The binder covers a mostly helical surface of a TetR-like C-terminal domain-containing protein from Actinomycetes, where nonpolar side chains lie among arginines and acidic residues. It is a 70-residue minibinder with three helices and a long loop between the second and third. A prediction model supplies every structure and binding outcome here, and none comes from experiment.

Target sequence: MVRRAVPCGVADLADEIGFEAVTVSALARHFGVKDASLYSHVRNLQDLKLRVATLALTELADQAAAALAGRAGEDALIAFATTYRAYAHEHSGRYAAMRTDIPRDSPAVNAARRHSDLTRAILRGYDVEEPDQTDAVRMLHPTLHGYVHLELSGSFGHTPRPSETSWQATLTALHAVLTDWPSA

Starting binder: RRFRRRFRRLSRKALFALALAQQAALFALDSGEFPDFFLYDSDGFNEEAKEEFKETAKENVEDLKELLKE

Modelled complex:
């Protein structure tokens, strides 16, 4: 029971105080135990962080897959982007955990690969095929993260233009670029 | 330049939005705050793919900025 609940508890803590602030002391306080009680478990703090990353990647992939079901083209792009943005805002600590380095033999590799598969499915709906899919992913993903990063950092709070207006312009740009992306 | 031709048909509003998001992503990448899980494929993570991604991001930002000056 405790082992299966612990990644969710650490993920909730990460969302509450920030992923980079998760420490032995913070975990001990969160679970209502003394630091010493966690010491043997803490020898795997990096494994716990990886488990949070796996949980977050899996949750987002599940939400994205559900959002993409029955959609193609622009509808799929919007559904994917909206899901991505919403997750990052609702679970900022879990989102931050996704930057954790993933060892080759980790279950997190499978979770990460699902995201590549989902993204490539969107691109196929625009008739973007390999080798162009690799380039299109490298345009699509940085655009989504870059926008969300600006939102999470509060950068849009210095402008009179609403964040939502800029988001719609970003989606319009992505759609236009992908629409004109015929394979040569 | 890999994407410059594809950017030329964008409105200035779309160019600006894309340039801003891409520049923010590049800053996040340089500070270690970029989730790069999308670079994993059937063979796992490739450090060469990460370096190619960085190069592509820089080229995109340069291309978008040049088009905004035109």
């Amino acid at each position: 029971m405790v082992r299966r609940a612990v990644p969710c508890g650490v993920a909730d803590l990460a969302d509450e105080i920030g992923f980079e602030a998760v420490t032995v002391s913070a975990l001990a306080r969160h679970f209502g135990v003394k630091d010493a009680s966690l010491y043997s478990h803490v020898r795997n703090l990096q494994d716990l962080k990886l488990r949070v990353a796996t949980l977050a990647l899996t949750e987002l992939a599940d939400q994205a897959a559900a959002a993409l079901a029955g959609r193609a083209g622009e509808d799929a792009l919007i559904a994917f982007a909206t899901t991505y943005r919403a997750y990052a805002h609702e679970h900022s600590g879990r989102y931050a955990a996704m930057r954790t380095d993933i060892p080759r033999d980790s279950p997190a590799v499978n979770a990460a690969r699902r995201h590549s598969d989902l993204t490539r499915a969107i691109l196929r709906g625009y008739d973007v095929e390999e080798p162009d899919q690799t380039d299109a992913v490298r345009m699509l993903h940085p655009t989504l993260h870059g926008y969300v990063h600006l939102e999470l950092s509060g950068s849009f709070g210095h402008t009179p233009r609403p964040s939502e207006t800029s988001w719609q312009a970003t989606l319009t740009a992505l759609h236009a670029v992908l629409t004109d992306w015929p394979s040569a | 330049r890999r994407f410059r031709r594809r950017f030329r048909r964008l409105s200035r509003k779309a160019l600006f939005a894309l340039a801003l998001a891409q520049q923010a992503a590049l800053f996040a990448l340089d500070s270690g705050e970029f989730p790069d899980f999308f670079l994993y494929d059937s063979d796992g993570f490739n450090e060469e793919a990460k370096e190619e991604f960085k190069e592509t991001a820089k080229e995109n930002v340069e291309d978008l900025k040049e088009l905004l000056k035109e």

Each trial makes one or more replacements in the baseline, the best binder up to that point.

Trial 1 makes A14Q and L20A in the second helix, where Ala14 rests on target Ala173 and Leu20 on target Leu150. The pair is predicted to bind much more tightly and becomes the baseline. Gln14 keeps its packing and adds a hydrogen bond to target Thr172, while Ala20 only grazes Leu150. Either the added reach or the reduced bulk could help the helix settle.

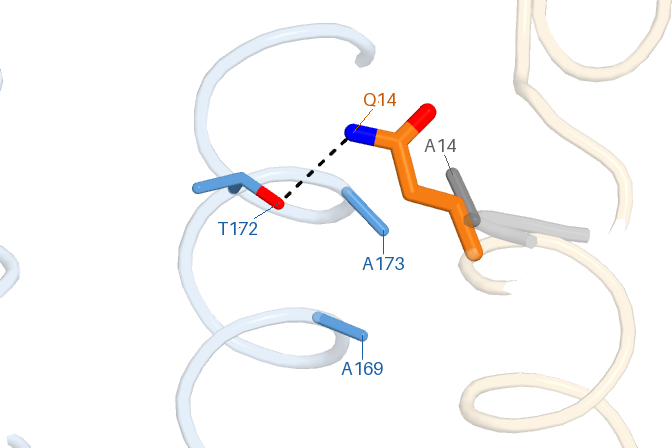
A14Q beside target Ala169, Thr172 and Ala173, with the old side chain gray, the new one orange and target residues blue. Throughout, dashed lines are the polar contacts of just the one model drawn; a bond that most other predictions lack is treated as absent in the text.

Trial 2 combines L18Y and Y40F. Leu18, in the second helix, packs against target Thr143 and Ala173. Tyr40, in the long loop, contacts target Ile102 and Ala112 and hydrogen-bonds to the Ile102 backbone. The calculation strongly disfavors the pair, and the baseline stays. No reliable pose emerges, so crowding at 18 and the missing hydroxyl at 40 both remain possible causes.

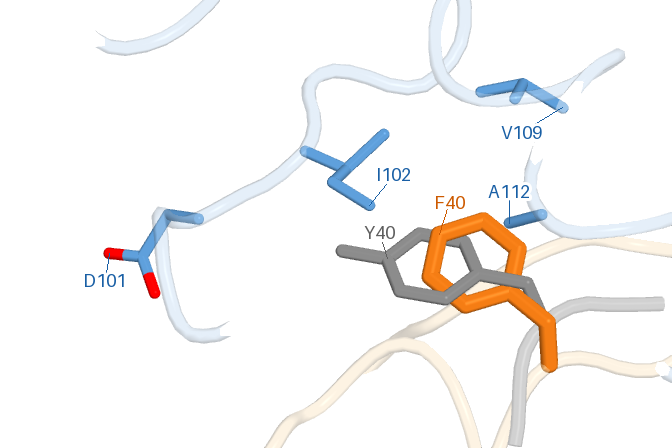
Y40F with target Asp101, Ile102, Val109 and Ala112.

Trial 3 tests E33P and E52L. Loop residue Glu33 brushes target Arg99 and His149, and Glu52 in the third helix forms a salt bridge with target Arg138. Affinity is expected to fall sharply, so neither is kept. Pro33 packs on Arg99 and hydrogen-bonds to it through the backbone, while Leu52 meets Arg138 without a complementary charge. Proline may restrict the loop, though its effect cannot be separated from that of Leu52.

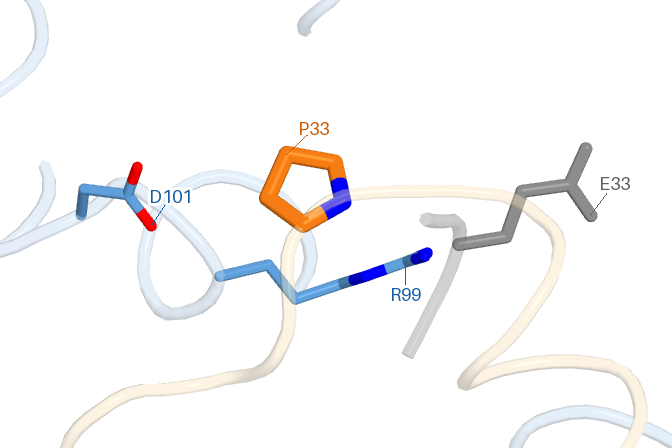
E33P near target Arg99 and Asp101, with the old binder overlaid on the new pose.

Trial 4 alters the loop with P35E and S42W. Pro35 sits against target Tyr95 and Met98, and Ser42 just reaches target Arg113. This variant is predicted to bind far more weakly and is dropped. Glu35 touches Met98 and Arg99 but leaves Tyr95, and Trp42 lies on Arg113 and Ser116 of the target. Putting a flexible, charged residue on a nonpolar patch may be costly, as may fitting in a tryptophan.

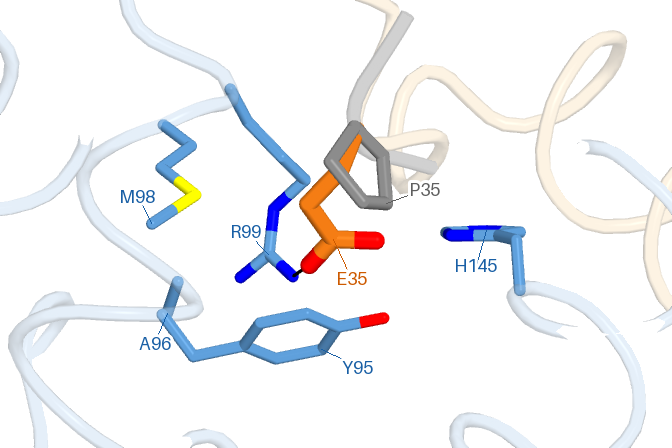
P35E among target Tyr95, Met98, Arg99 and His145.

Trial 5 pairs A25H with D41Q. Ala25 in the second helix packs on target Pro142, while loop residue Asp41 scarcely meets target Arg113. Predicted affinity is essentially unchanged, and the baseline stands. His25 adds a hydrogen bond to target His145, and Gln41 bonds to target Arg113, Ser116 and Arg120. These bonds may only repay the cost of displacing water from polar groups.

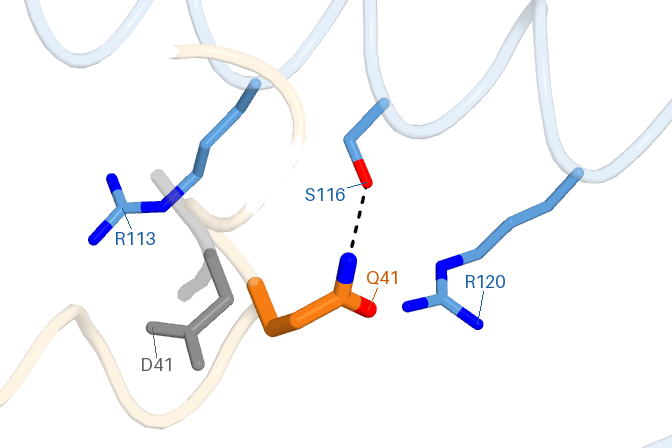
D41Q with target Arg113, Ser116 and Arg120.

Trial 6 introduces F3M, R5K and Q14S. In the first helix, Phe3 contacts target Asp135, Met139 and Trp181, and Arg5 skims target Ala184. Gln14 has its bond to target Thr172. The calculation shows no real preference, so the set is not adopted. Met3 retains Met139 and Trp181, Lys5 rests on Ala184, and Ser14 gives up the Thr172 bond, which suggests that this bond is not essential.

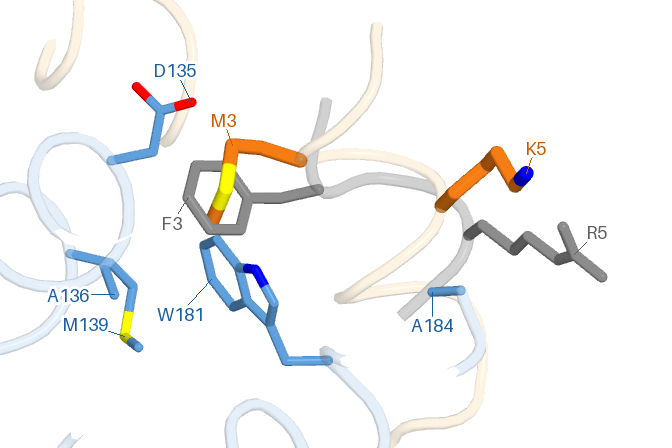
F3M and R5K near target Asp135, Met139, Trp181 and Ala184.

Trial 7 makes Y40F alone, removing the hydroxyl from a residue that bonds to the backbone of target Ile102 and packs on Ile102 and Ala112. The replacement is expected to enhance affinity and enters the baseline. Phe40 now lies against target Val109 and Ala112, a nonpolar spot that probably suits a plain ring better. This also points to L18Y as the likely problem in trial 2.

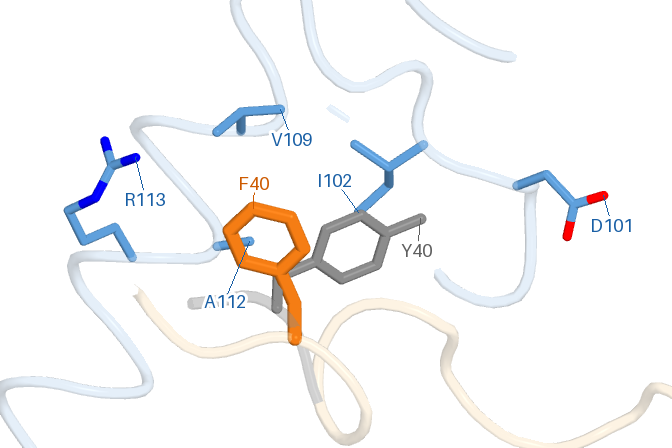
Y40F beside target Ile102, Val109, Ala112 and Arg113.

Trial 8 brings E33K and D41F into the loop. Glu33 packs on target His149 and bonds through its backbone to target His145, and Asp41 lightly touches target Ser116 and Arg120. Weaker binding is predicted, and both are discarded. Lys33 keeps the backbone bond but lies against the positively charged target Arg99. Phe41 spreads over target Ser116, Thr119, Arg120, Gln133, Thr134 and Val137, a largely polar patch that may offer a ring little benefit.

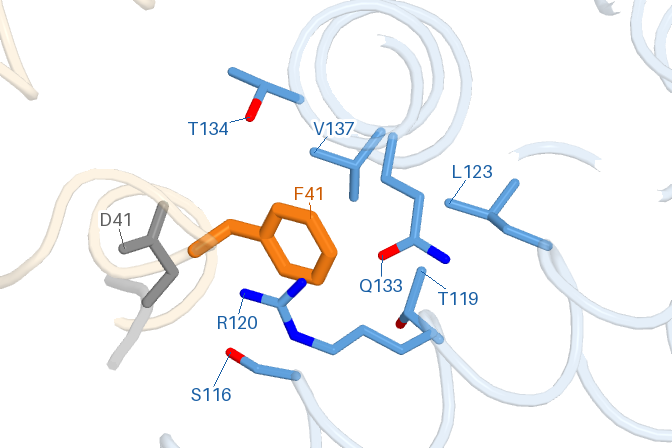
D41F against target Ser116, Thr119, Arg120, Gln133, Thr134 and Val137.

Trial 9 couples D41F with F53T. Asp41 is again at the edge of target Ser116 and Arg120, and Phe53 in the third helix packs on target Arg138 and Pro142. The calculation rates this about level with the baseline, which remains. Phe41 covers the same patch as before, and Thr53 trades ring packing for a hydrogen bond to Arg138. The effects may both be small, or they may cancel.

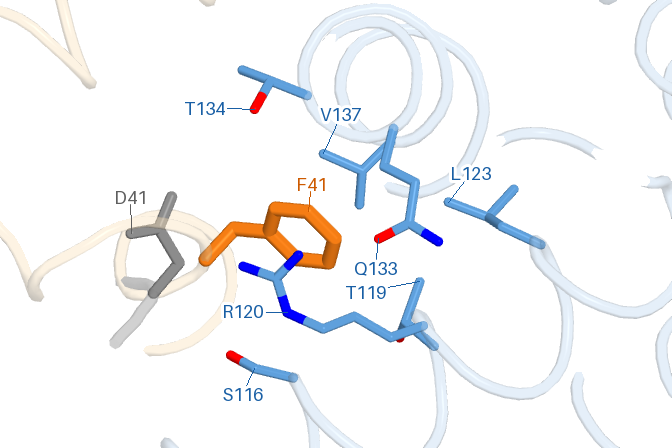
D41F with target Ser116, Arg120, Thr134 and Val137.

Trial 10 tries A25F and F45Y. Ala25 touches target Pro142, and loop residue Phe45 makes a backbone hydrogen bond to target Arg104. Little change in affinity is expected, and neither is retained. Phe25 still packs only on Pro142, and Tyr45 leans on Arg104. Together with the earlier histidine, this suggests that position 25 has room for a ring but little use for one.

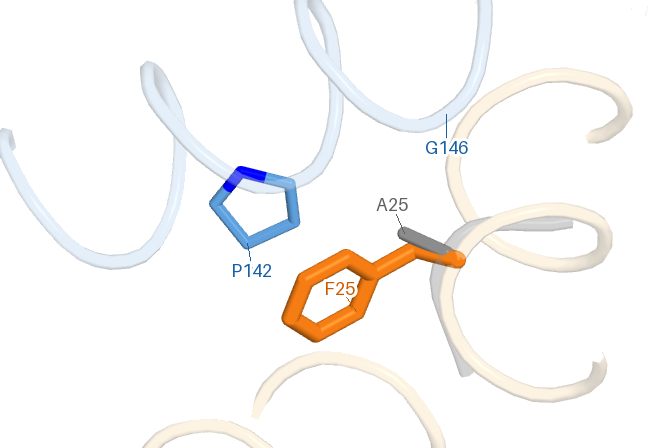
A25F next to target Pro142 and Gly146.

Trial 11 spans the helices with R6L, K13E and E52K. Arg6 packs on target Trp181 and Ala184 and bonds to the Trp181 backbone. Lys13 touches target Ala169, and Glu52 pairs with target Arg138. The set is favored by the calculation and forms the new baseline. Leu6 nestles among target Val177, Asp180, Trp181 and Ala184, Glu13 stays on Ala169, and Lys52 contacts Arg138 without a salt bridge. Binder Arg2 also switches from target Asp135 to Asp132. Better nonpolar packing at 6 is a plausible but unisolated cause, and the salt bridge at 52 appears dispensable.

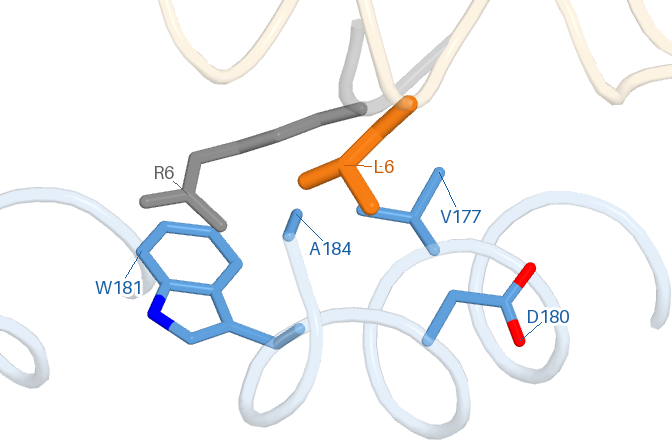
R6L among target Val177, Asp180, Trp181 and Ala184.

Trial 12 makes Q22I and A28L in the second helix. Gln22 hydrogen-bonds to target Thr143 and the backbone of target Met139, while Ala28 hardly reaches target His145. The pair is expected to reduce affinity and is set aside. Ile22 packs on Thr143, and Leu28 on target His149. Isoleucine cannot make the glutamine's bonds, which likely leaves polar target groups covered but unpaired.

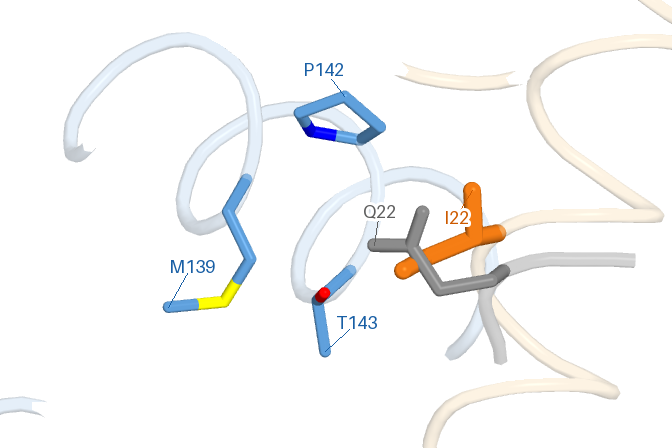
Q22I with target Met139, Pro142 and Thr143.

Trial 13 introduces A17V and A57V. Ala17 in the second helix rests on target Ala169, and Ala57 in the third has no consistent target contact. Tighter binding is predicted, and both are carried forward. Val17 reaches target Ser166, Ala169 and Thr170, and Val57 meets target Pro142. Each valine seems to fill a small gap, although their shares of the gain are unknown.

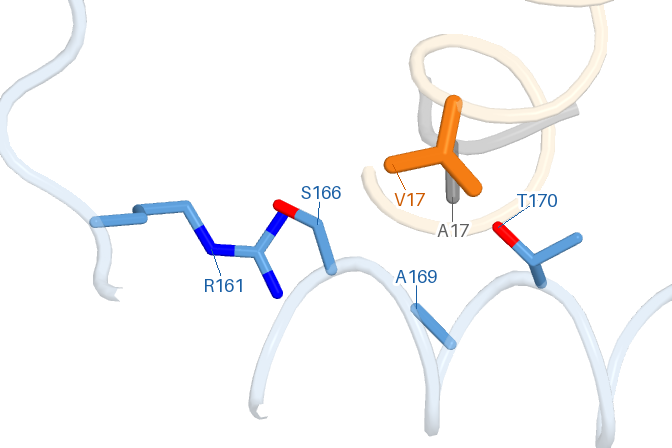
A17V beside target Arg161, Ser166, Ala169 and Thr170.

Trial 14 combines D41F and S42T. In this baseline, Asp41 forms a salt bridge with target Arg138, and Ser42 hydrogen-bonds to target Glu130 and Thr134. The calculation disfavors the pair, leaving the baseline in place. Phe41 returns to the patch around target Arg120, Thr42 loses the serine's bonds, and binder Asp43 also lets go of Arg138. The ring's broad contact apparently fails to make up for this polar network.

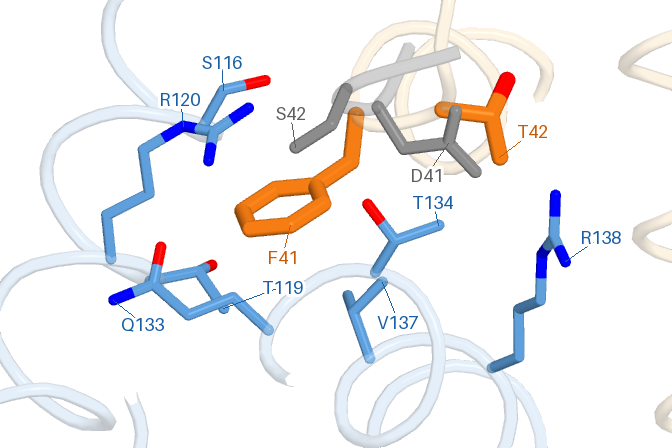
D41F and S42T near target Arg120, Thr134, Val137 and Arg138.

Trial 15 makes only Q22N, shortening the side chain that bonds to target Thr143 and the Met139 backbone. The binder is predicted to bind much more weakly, so Gln22 stays. Asn22 barely reaches target Pro142 and Thr143, the pose shifts, and binder Arg2 loses its hold on target Asp132 and Trp181. Since isoleucine also lost these hydrogen bonds, the site seems to need both an amide and glutamine's length.

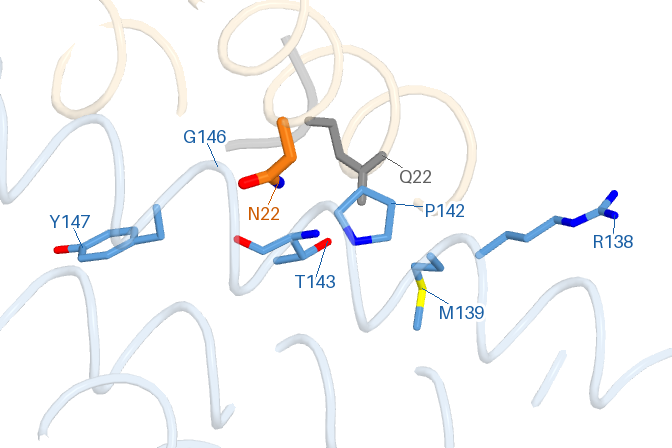
Q22N with target Met139, Pro142, Thr143 and Tyr147.

Trial 16 tests L18S and F38I. Leu18 packs on target Thr143, and loop residue Phe38 on target Tyr84 and His141. A large drop in affinity is expected, and the variant is rejected. The model finds no dependable pose. Serine may leave a void at 18, and isoleucine may be a poor substitute for a flat ring among aromatic neighbors, but either could be responsible.

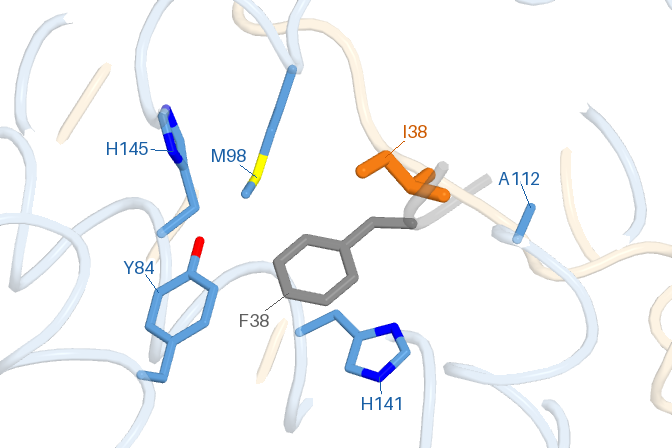
F38I near target Tyr84, His141 and His145, with the variant overlaid on the earlier design's pose.

Trial 17 pairs F37M with T56A. Loop residue Phe37 sits among target Leu57, Met98, Ala112 and His115, and Thr56 in the third helix touches target Arg138. The variant is predicted to bind more weakly and is not kept. Both new residues keep the same partners, so their contacts alone do not explain the loss. Flexible methionine may brace the loop less well, as binder Glu33 and Asp36 lose their salt bridges to target Arg99 and Arg104.

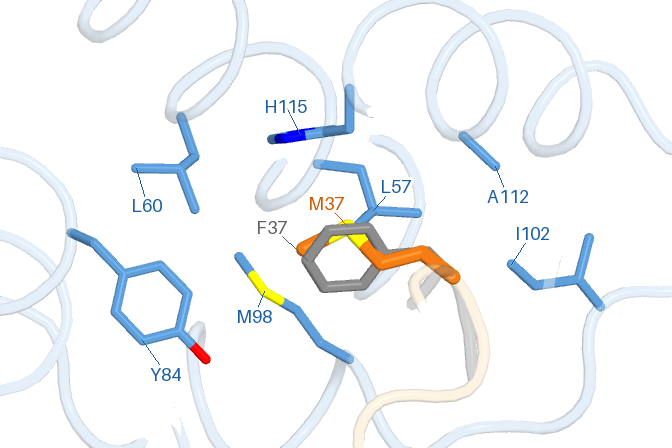
F37M among target Leu57, Met98, Ala112 and His115.

Trial 18 makes E33K and T56A, where Glu33 forms a salt bridge with target Arg99 and Thr56 packs on target Arg138. The calculation neither favors nor disfavors the pair, and the baseline holds. Lys33 lies against Arg99 despite the like charge, and Ala56 still touches Arg138. The salt bridge seems to matter little, and the tolerance of T56A here makes F37M the likelier cause of the loss in trial 17.

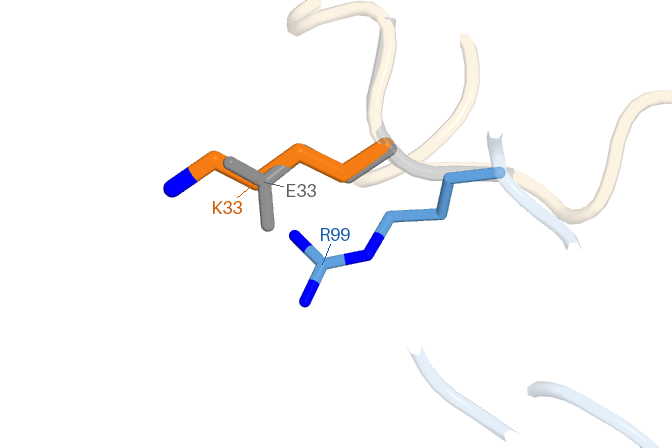
E33K beside target Arg99.

The best design overall comes from trial 13 and carries R6L, K13E, A14Q, A17V, L20A, Y40F, E52K and A57V. It is predicted to bind far more tightly than the starting binder, with a confidently modelled interface.

Final binder: RRFRRLFRRLSREQLFVLAAAQQAALFALDSGEFPDFFLFDSDGFNEEAKEKFKETVKENVEDLKELLKE

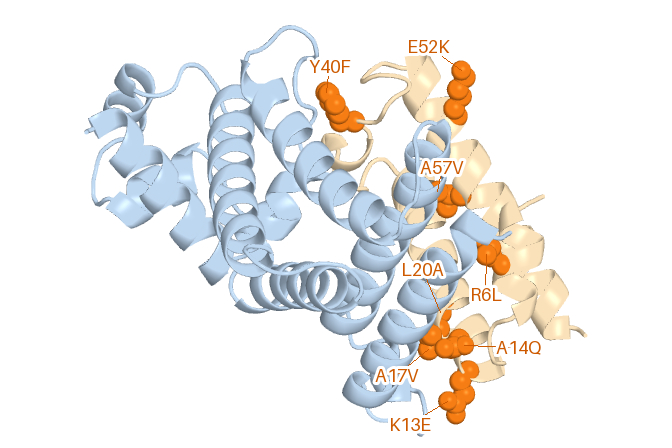
The final complex, with the target pale blue, the binder pale orange and side chains that differ from the start as orange spheres.

Against this target, the predictions favor nonpolar packing around a precisely placed polar anchor. That anchor is binder Gln22, which reaches target Thr143 and the Met139 backbone, and shorter or nonpolar residues are best avoided there. Nearby, the favored designs keep Leu18 on target Thr143, and variants with tyrosine or serine at 18 have no reliable pose. They also have a small residue at 20 and moderate nonpolar side chains elsewhere: Leu6 by target Val177 and Trp181, Val17 by target Ala169 and Val57 on target Pro142. Each of these arrives with other replacements, so its own contribution is uncertain.

In the long loop, the predictions favor Pro35 on target Met98, phenylalanines at 37 and 38 against the target's nonpolar and aromatic residues, and phenylalanine over tyrosine at 40. Small polar residues at 41 to 43 suit target Glu130, Thr134 and Arg138. Variants with rings at 25 or 41 bring no predicted gain, and those with proline at 33 or tryptophan at 42 are strongly disfavored. Salt bridges from binder positions 33 and 52 appear optional, and extra contact area alone is a poor guide to predicted affinity.